Mutating an antibody against a probable molybdenum cofactor guanylyltransferase

The starting design is an antibody Fv, with these heavy-chain and light-chain sequences: VH: QVQLVESGGGLVKPGGSLRLSCAASGFTFSDYYMTWIRQAPGQGLEWVSYINNKSTEIYYADSVKGRFTISRDNAKNSLFLQMNSLRVEDTAVYYCARLSLSPADTVWGQGTTVTVSS VL: DIQMTQSPSSLSASVGDRVTITCRASQSVDERLNWYQQKPGKAPKLLIYAADLLQSGVPSRFSGSGSGTDFTLTISSLQPEDFATYYCQQSLQYAASTFGQGTRLEIK

Its target is a probable molybdenum cofactor guanylyltransferase from Opitutae, or possibly one domain of it: MPPTLPKGLLLVGGRSKRMGFDKATLEYEGKNQFQRAYELLKPFCQTTYLSVRKGQTLPETGLKAPILEDDYDEIGPLGGMLTAMSADPRSPWLVVACDLPFLTKTSLENLWQKRDADAIATAYKSSYDGLPEPLCAIYEPRALGKIKSLLVEENQRCPRKILMQTKPKLLEPLEPHALDNVNTLEEYKQAAAELSKASNS

A model of the two together, with the target as the first chain:
Amino acid sequence: MPPTLPKGLLLVGGRSKRMGFDKATLEYEGKNQFQRAYELLKPFCQTTYLSVRKGQTLPETGLKAPILEDDYDEIGPLGGMLTAMSADPRSPWLVVACDLPFLTKTSLENLWQKRDADAIATAYKSSYDGLPEPLCAIYEPRALGKIKSLLVEENQRCPRKILMQTKPKLLEPLEPHALDNVNTLEEYKQAAAELSKASNS
Amino acid sequence: QVQLVESGGGLVKPGGSLRLSCAASGFTFSDYYMTWIRQAPGQGLEWVSYINNKSTEIYYADSVKGRFTISRDNAKNSLFLQMNSLRVEDTAVYYCARLSLSPADTVWGQGTTVTVSS
Amino acid sequence: DIQMTQSPSSLSASVGDRVTITCRASQSVDERLNWYQQKPGKAPKLLIYAADLLQSGVPSRFSGSGSGTDFTLTISSLQPEDFATYYCQQSLQYAASTFGQGTRLEIK
């Protein structure tokens, strides 16, 4: 059988404690970041799902994206990941955090091209500390059981530490700062300015 | 500029053979998956064959299995289609294409014509 | 291989008409359905990808919809330059991206 593309999961359930609202609603060049991220991710996936927290309201954008409501209480992004992977345990999942405004199609395509289906996941190294970037990564079907085991037996809730414990395929980032996230208003202002300059180049 | 140029088409009798080539430039050829697509005169588009960047995954349409062989030489930035036991229904324009997982970024060559007739 | 069946095989319509073309897959392709336009003597041109995303430079009168096995291409107000043959293509199996047989759109 010819191979198929992964299922996509866009994590839109995060709130910035420092900003007091959903990071998914920040706008870059006139679009909500979750819309930008969804449109970037969709062409690389069979179906791209929005992972939301219970009771979350998303802004109206006209997107017809299917939604997966997180089945777990207060375990962060791992809850959305487990919810999605449990709904389709035989597919690889491309998991992407919404707060990555510099992410490009080049980085997504390279991630798939260099995928190691024999590993538990394929992820980029952080450009800051060389540790795995867990929320822009392909998780293989076998990752579900391993993640569940670490959650139950070791109370491990941190996706980065899960990757550090499981020997993922790690890639060098192609572009400086492609996986930089935005957590503060100052970071937002810097990111918005930087994207404006790039689009004018 | 990203460019794909097919060659090797021509006239051949049924039962004969041809080898098509596709020369790639303007991108890192060894990073990309490649495909062949054909279109018979007055007919629709037909996917023919696929090869990944390392030649470890290769697939063929049922209509050409056992007769056609796709290959690549990454050192020479070249894609090939060896066509054996040719039939009249293999008459078509043959395109090579650089695949992208996003269809918006797929690149097509200009095509080369294969005519199979007595 | 996933077979793609278009309907109708051909149709005639007038400038300004709303036109719909359908595509059915032999099994679910999720959202991985593309639409191409081909004019005589020219290479195919991508219009819609991932079921409903509009390719850059394509007029907004073109739209796509559907998921799973049933998909539709819609032209909201037909223009003279839309005379062409239209193909759907599944790209769920990116290594075996099969096409529909085509729909010829003729302007009355």

Residues are numbered sequentially along each chain, not by an antibody convention. All structures and binding effects here are predictions from modelled interfaces, not measurements.

Light-chain CDR-L1 lies along the target loop from F44 to Q46 and the strand residue T47. CDR-L2 meets target K42 and P43 at the end of a helix, while CDR-L3 and heavy-chain Y59 cover the target's N-terminal segment. Heavy-chain CDR-H3 touches target L5, P43 and F44, along with K105, E109 and W112 on another helix. Each mutant is compared with the parent sequence, the best design so far, which at first is the starting design.

What happens with light-chain A95V, which puts a branched side chain in CDR-L3?

Result: Predicted affinity falls. Alanine rests against target P3, and valine reaches both P2 and P3. However, heavy-chain D31 loses its backbone hydrogen bond to target Q113, heavy-chain Y59 leaves target P3, and light-chain Y94 leaves target T4. These losses may outweigh the local gain, and alanine stays.

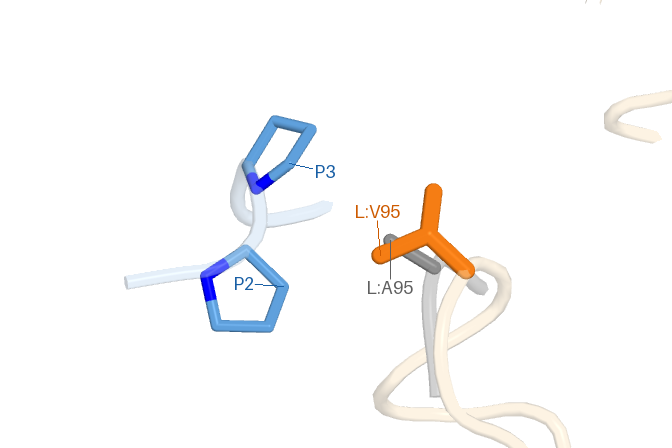
Light-chain A95V beside target P2 and P3, with the old side chain gray, the new one orange and target residues blue. These views use one predicted model apiece and draw its polar contacts as dashes; some don't hold up in repeat predictions, and the text doesn't count them.

How does light-chain D30E, which lengthens an acidic side chain in CDR-L1, compare?

Result: Predicted affinity rises, and this mutant becomes the parent sequence. Glutamate, like aspartate, lies against target Q46 and hydrogen-bonds to T47. Nearby, light-chain A95 shifts from target P3 to P2, and light-chain Y94 loses touch with target T4. The extra methylene may allow a more comfortable hydrogen bond, though the contacts alone do not explain the gain.

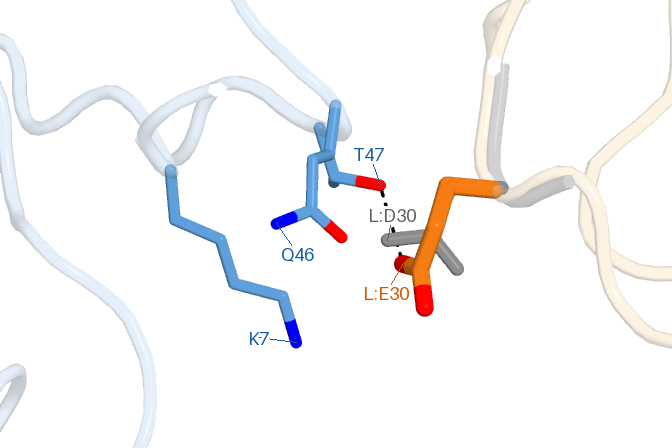
Light-chain D30E with target K7, Q46 and T47.

What does light-chain S91W do in CDR-L3?

Result: The mutation lowers predicted affinity and is dropped. Serine only grazes target L5, and tryptophan finds no lasting partner on the target. Light-chain E31 trades packing against target K42 for a salt bridge with it, while light-chain R32 loses contact with target L5. The large ring probably disturbs its neighbours without adding any interface.

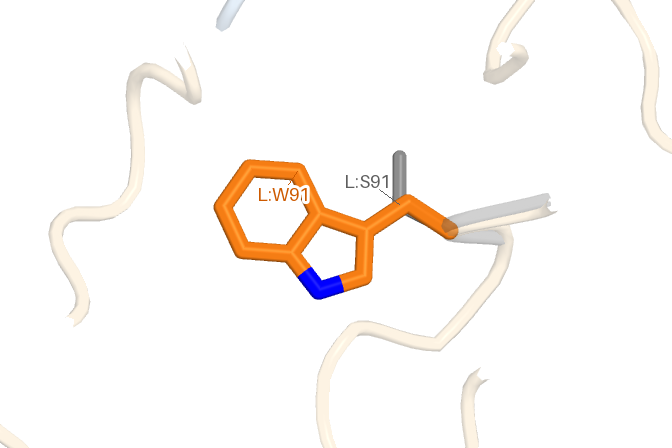
Light-chain S91W, with no target residue near enough to be drawn.

What follows when light-chain R32M removes a positive charge from CDR-L1?

Result: Predicted affinity is about unchanged, so arginine stays. Arginine lies against target L5 and Q46 and hydrogen-bonds to the P43 backbone. Methionine cannot make that bond, but keeps the packing and adds target C45. Light-chain L92 gains a backbone hydrogen bond with target L5, and light-chain E31 again swaps packing for a salt bridge at target K42. A long, flexible side chain seems to matter more here than charge.

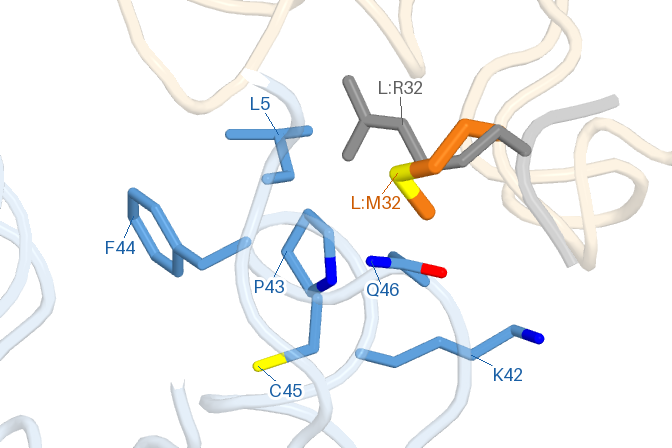
Light-chain R32M with target L5, K42, P43, F44, C45 and Q46.

How does light-chain A50W fare in CDR-L2?

Result: Predicted affinity falls sharply, and the mutant is discarded. Alanine sits against target K42 and hydrogen-bonds to it through its own backbone. With tryptophan, the antibody cannot be placed reliably on the target, so the new contacts are unknown. A likely explanation is that such a close approach leaves no room for an indole ring.

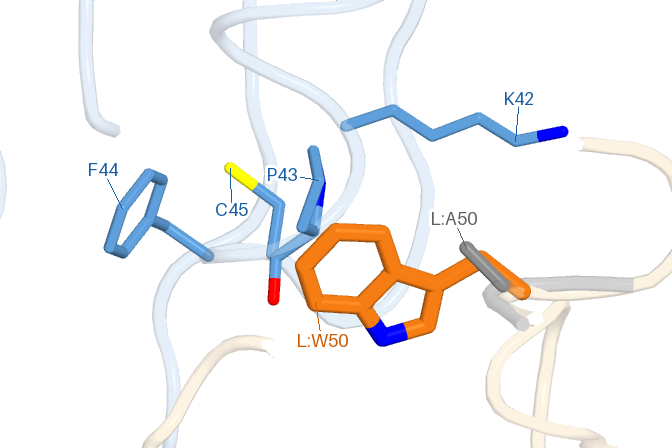
Light-chain A50W, laid onto the earlier design's pose, with target K42, P43, F44 and C45.

What is the effect of heavy-chain D105E in CDR-H3?

Result: Predicted affinity holds level, and aspartate is retained. Aspartate forms a salt bridge with target K105 but sits near the like charge of target E109. Glutamate keeps the bridge, packs against the lysine and no longer lies close to E109. Heavy-chain L101 also gains a backbone hydrogen bond to target E109. These changes look helpful, so the contacts leave the flat outcome unexplained.

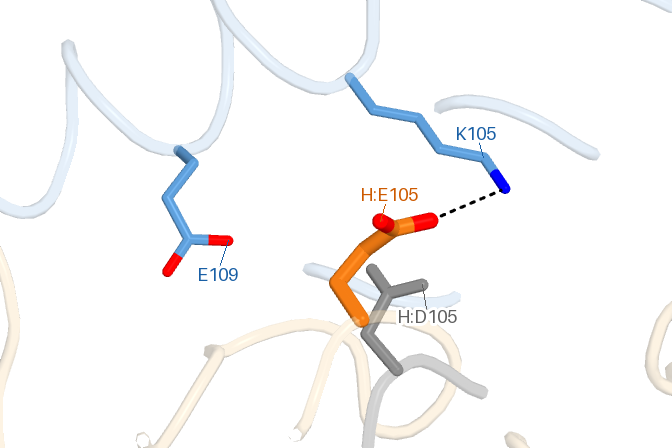
Heavy-chain D105E with target K105 and E109.

What about heavy-chain S102M, a longer, nonpolar side chain in the same loop?

Result: There is a fall in predicted affinity, so serine stays. Serine touches target F44, whereas methionine spreads across P43, F44 and K105. Further contacts appear, including heavy-chain Y32 against target Q113, but light-chain E31 loses its packing on target T47 and light-chain A95 leaves target P2. The added bulk may shift the antibody at the light chain's expense.

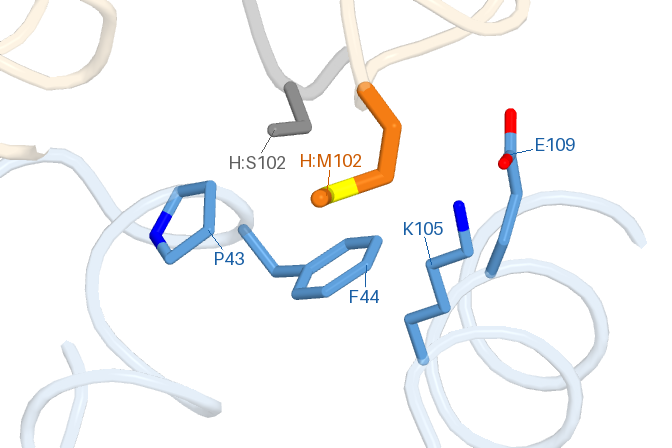
Heavy-chain S102M with target P43, F44, K105 and E109.

How does light-chain Y49S, in the framework just before CDR-L2, affect the interface?

Result: Predicted affinity drops, and tyrosine is kept. Its ring lies against target P43, a favorable pairing of aromatic and proline, while serine makes no stable target contact. Light-chain E31 exchanges packing for a salt bridge at target K42, and light-chain R32 gains a hydrogen bond to the target C45 backbone. Apparently neither makes up for the missing ring.

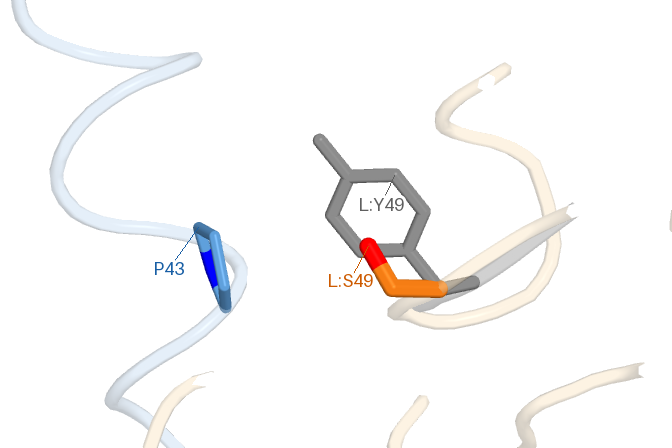
Light-chain Y49S beside target P43.

What comes of light-chain L92W in CDR-L3?

Result: A large fall in predicted affinity rules this mutant out. Leucine rests against target Q46, which light-chain E30, E31 and R32 also contact. The tryptophan mutant yields no trustworthy bound arrangement. Crowding around Q46 is a plausible cause, but remains an inference.

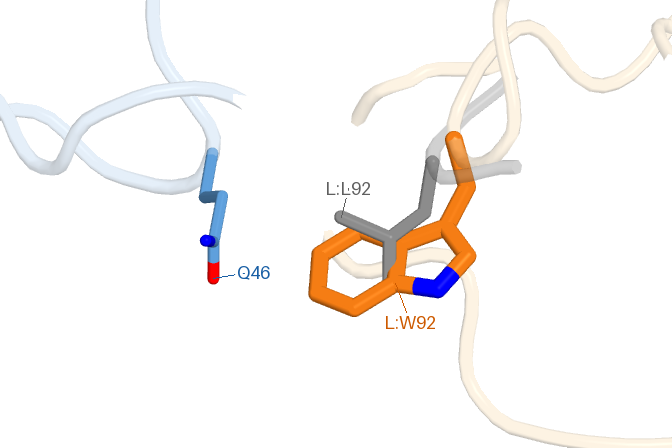
Light-chain L92W beside target Q46.

What happens when heavy-chain P103K brings a positive charge into CDR-H3?

Result: Predicted affinity barely moves, and proline stays. Proline just brushes target P43, and lysine has no consistent target contact. Heavy-chain D31 gains a salt bridge with target K114, and heavy-chain Y33 engages target Q113. Meanwhile heavy-chain D105 loses both its bridge to target K105 and its unfavorable closeness to E109, and light-chain E31 stops packing on target T47. The gains and losses may cancel.

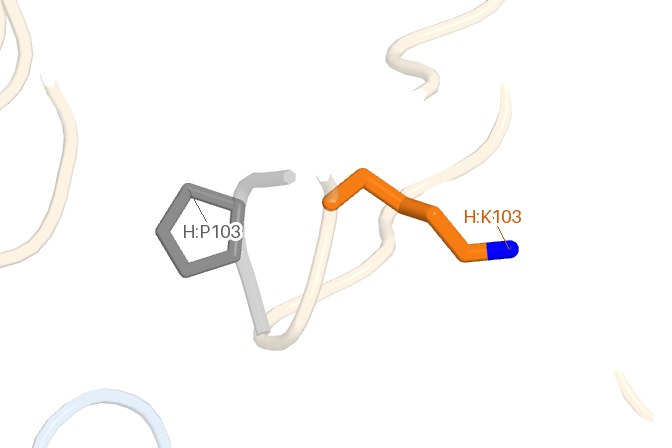
Heavy-chain P103K, with the old binder laid onto the new pose and no target residue near enough to be drawn.

How does light-chain A95V behave now that the parent sequence carries light-chain D30E?

Result: This time predicted affinity is essentially the same, and alanine remains. Both side chains touch target P2, and no other contacts change. The earlier fall may therefore reflect how that mutant settled on the target, more than any poor fit of valine itself. In neither background does valine help.

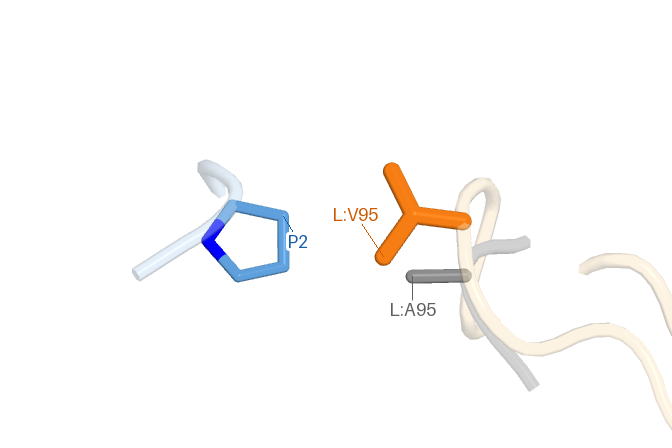
Light-chain A95V beside target P2.

What does a negative charge do in heavy-chain P103D?

Result: Predicted affinity neither rises nor falls appreciably, so the parent sequence stands. Aspartate gives up proline's faint touch on target P43 and finds no regular partner. Heavy-chain Y33 reaches target Q113 and heavy-chain L101 engages target E109, while light-chain A95 leaves target P2. Since either charge is tolerated, this side chain probably contributes little directly.

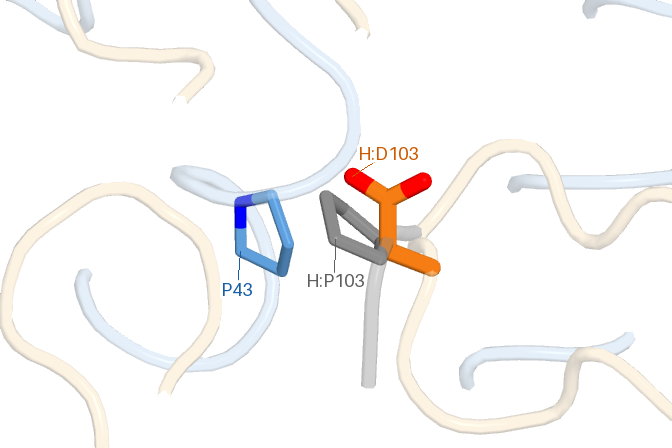
Heavy-chain P103D beside target P43.

How does light-chain E31Q, which swaps an acid for an amide in CDR-L1, turn out?

Result: The mutation raises predicted affinity and joins light-chain D30E in the parent sequence. Glutamine preserves glutamate's packing against target K42 and T47 and its backbone-to-backbone hydrogen bond with Q46. It adds a hydrogen bond to the backbone of target T48, in the strand. An amide can donate a hydrogen bond where a carboxylate cannot, which plausibly explains the gain.

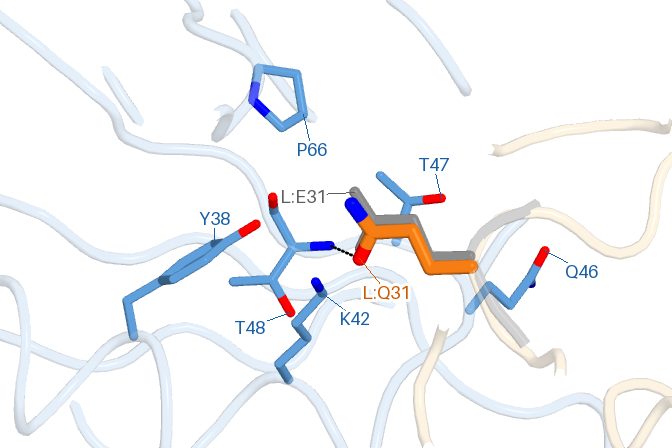
Light-chain E31Q with target Y38, K42, Q46, T47, T48 and P66.

What changes with light-chain Y94I in CDR-L3?

Result: Predicted affinity stays about where it was, and tyrosine is retained. Tyrosine touches target P2 and L5 and hydrogen-bonds to the P3 backbone. Isoleucine keeps only L5, which heavy-chain L101 now also contacts. Nonpolar cover of target L5 may be enough to offset the lost contacts.

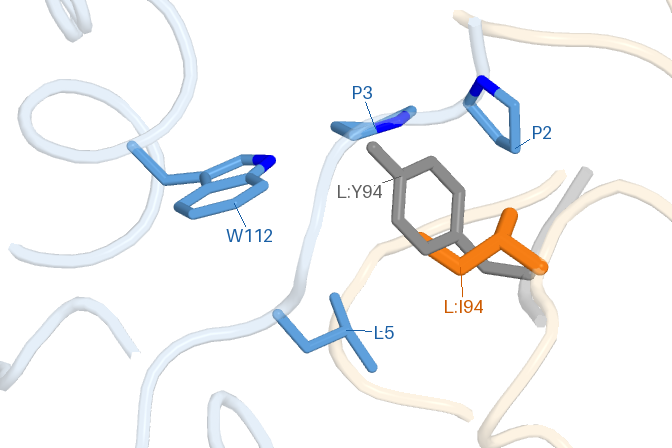
Light-chain Y94I with target P2, P3, L5 and W112.

And what does heavy-chain L101P do in CDR-H3?

Result: No clear change in predicted affinity follows, so leucine stays. Both residues nestle against target F44 and W112. With proline, heavy-chain Y33 also reaches target W112, heavy-chain D105 packs against target K105, and light-chain R32 hydrogen-bonds to the target C45 backbone. This aromatic patch seems to accept either nonpolar side chain.

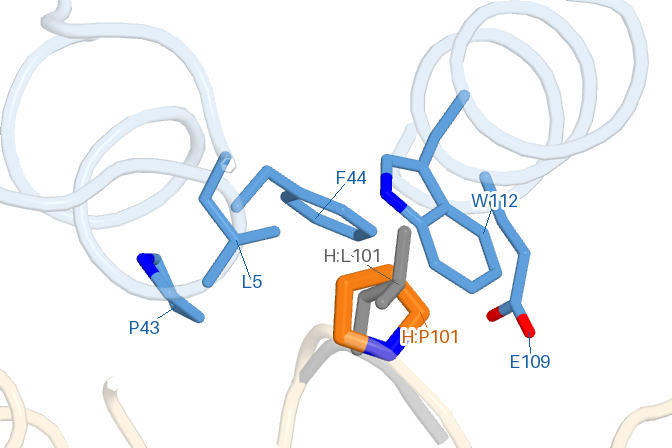
Heavy-chain L101P with target L5, P43, F44, E109 and W112.

The best design overall carries light-chain D30E + E31Q. Its predicted affinity is far above that of the starting design, and its interface is modelled with confidence. Its sequences are: VH: QVQLVESGGGLVKPGGSLRLSCAASGFTFSDYYMTWIRQAPGQGLEWVSYINNKSTEIYYADSVKGRFTISRDNAKNSLFLQMNSLRVEDTAVYYCARLSLSPADTVWGQGTTVTVSS VL: DIQMTQSPSSLSASVGDRVTITCRASQSVEQRLNWYQQKPGKAPKLLIYAADLLQSGVPSRFSGSGSGTDFTLTISSLQPEDFATYYCQQSLQYAASTFGQGTRLEIK

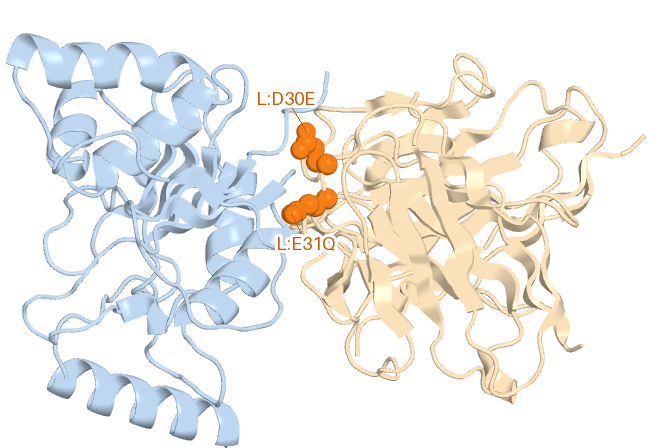
The final complex, with the target pale blue, the binder pale orange and the side chains that differ from the start as orange spheres.

The predictions favor a close, polar fit along target K42 to T48. That means glutamate at light-chain 30 to hydrogen-bond with target T47, and glutamine at light-chain 31 to reach the target T48 backbone. They also favor an aromatic ring at light-chain 49 against target P43, small residues at light-chain 50 and 91 and heavy-chain 102, and leucine at light-chain 92 beside target Q46.

Elsewhere the modelled interface allows some choice: arginine or methionine at light-chain 32, tyrosine or isoleucine at light-chain 94 over target L5, leucine or proline at heavy-chain 101 against target F44 and W112, and either acid at heavy-chain 105 facing target K105. The predictions argue against tryptophan at light-chain 50, 91 or 92, methionine at heavy-chain 102, and cutting light-chain Y49 down to serine, while valine at light-chain 95 brings no expected benefit.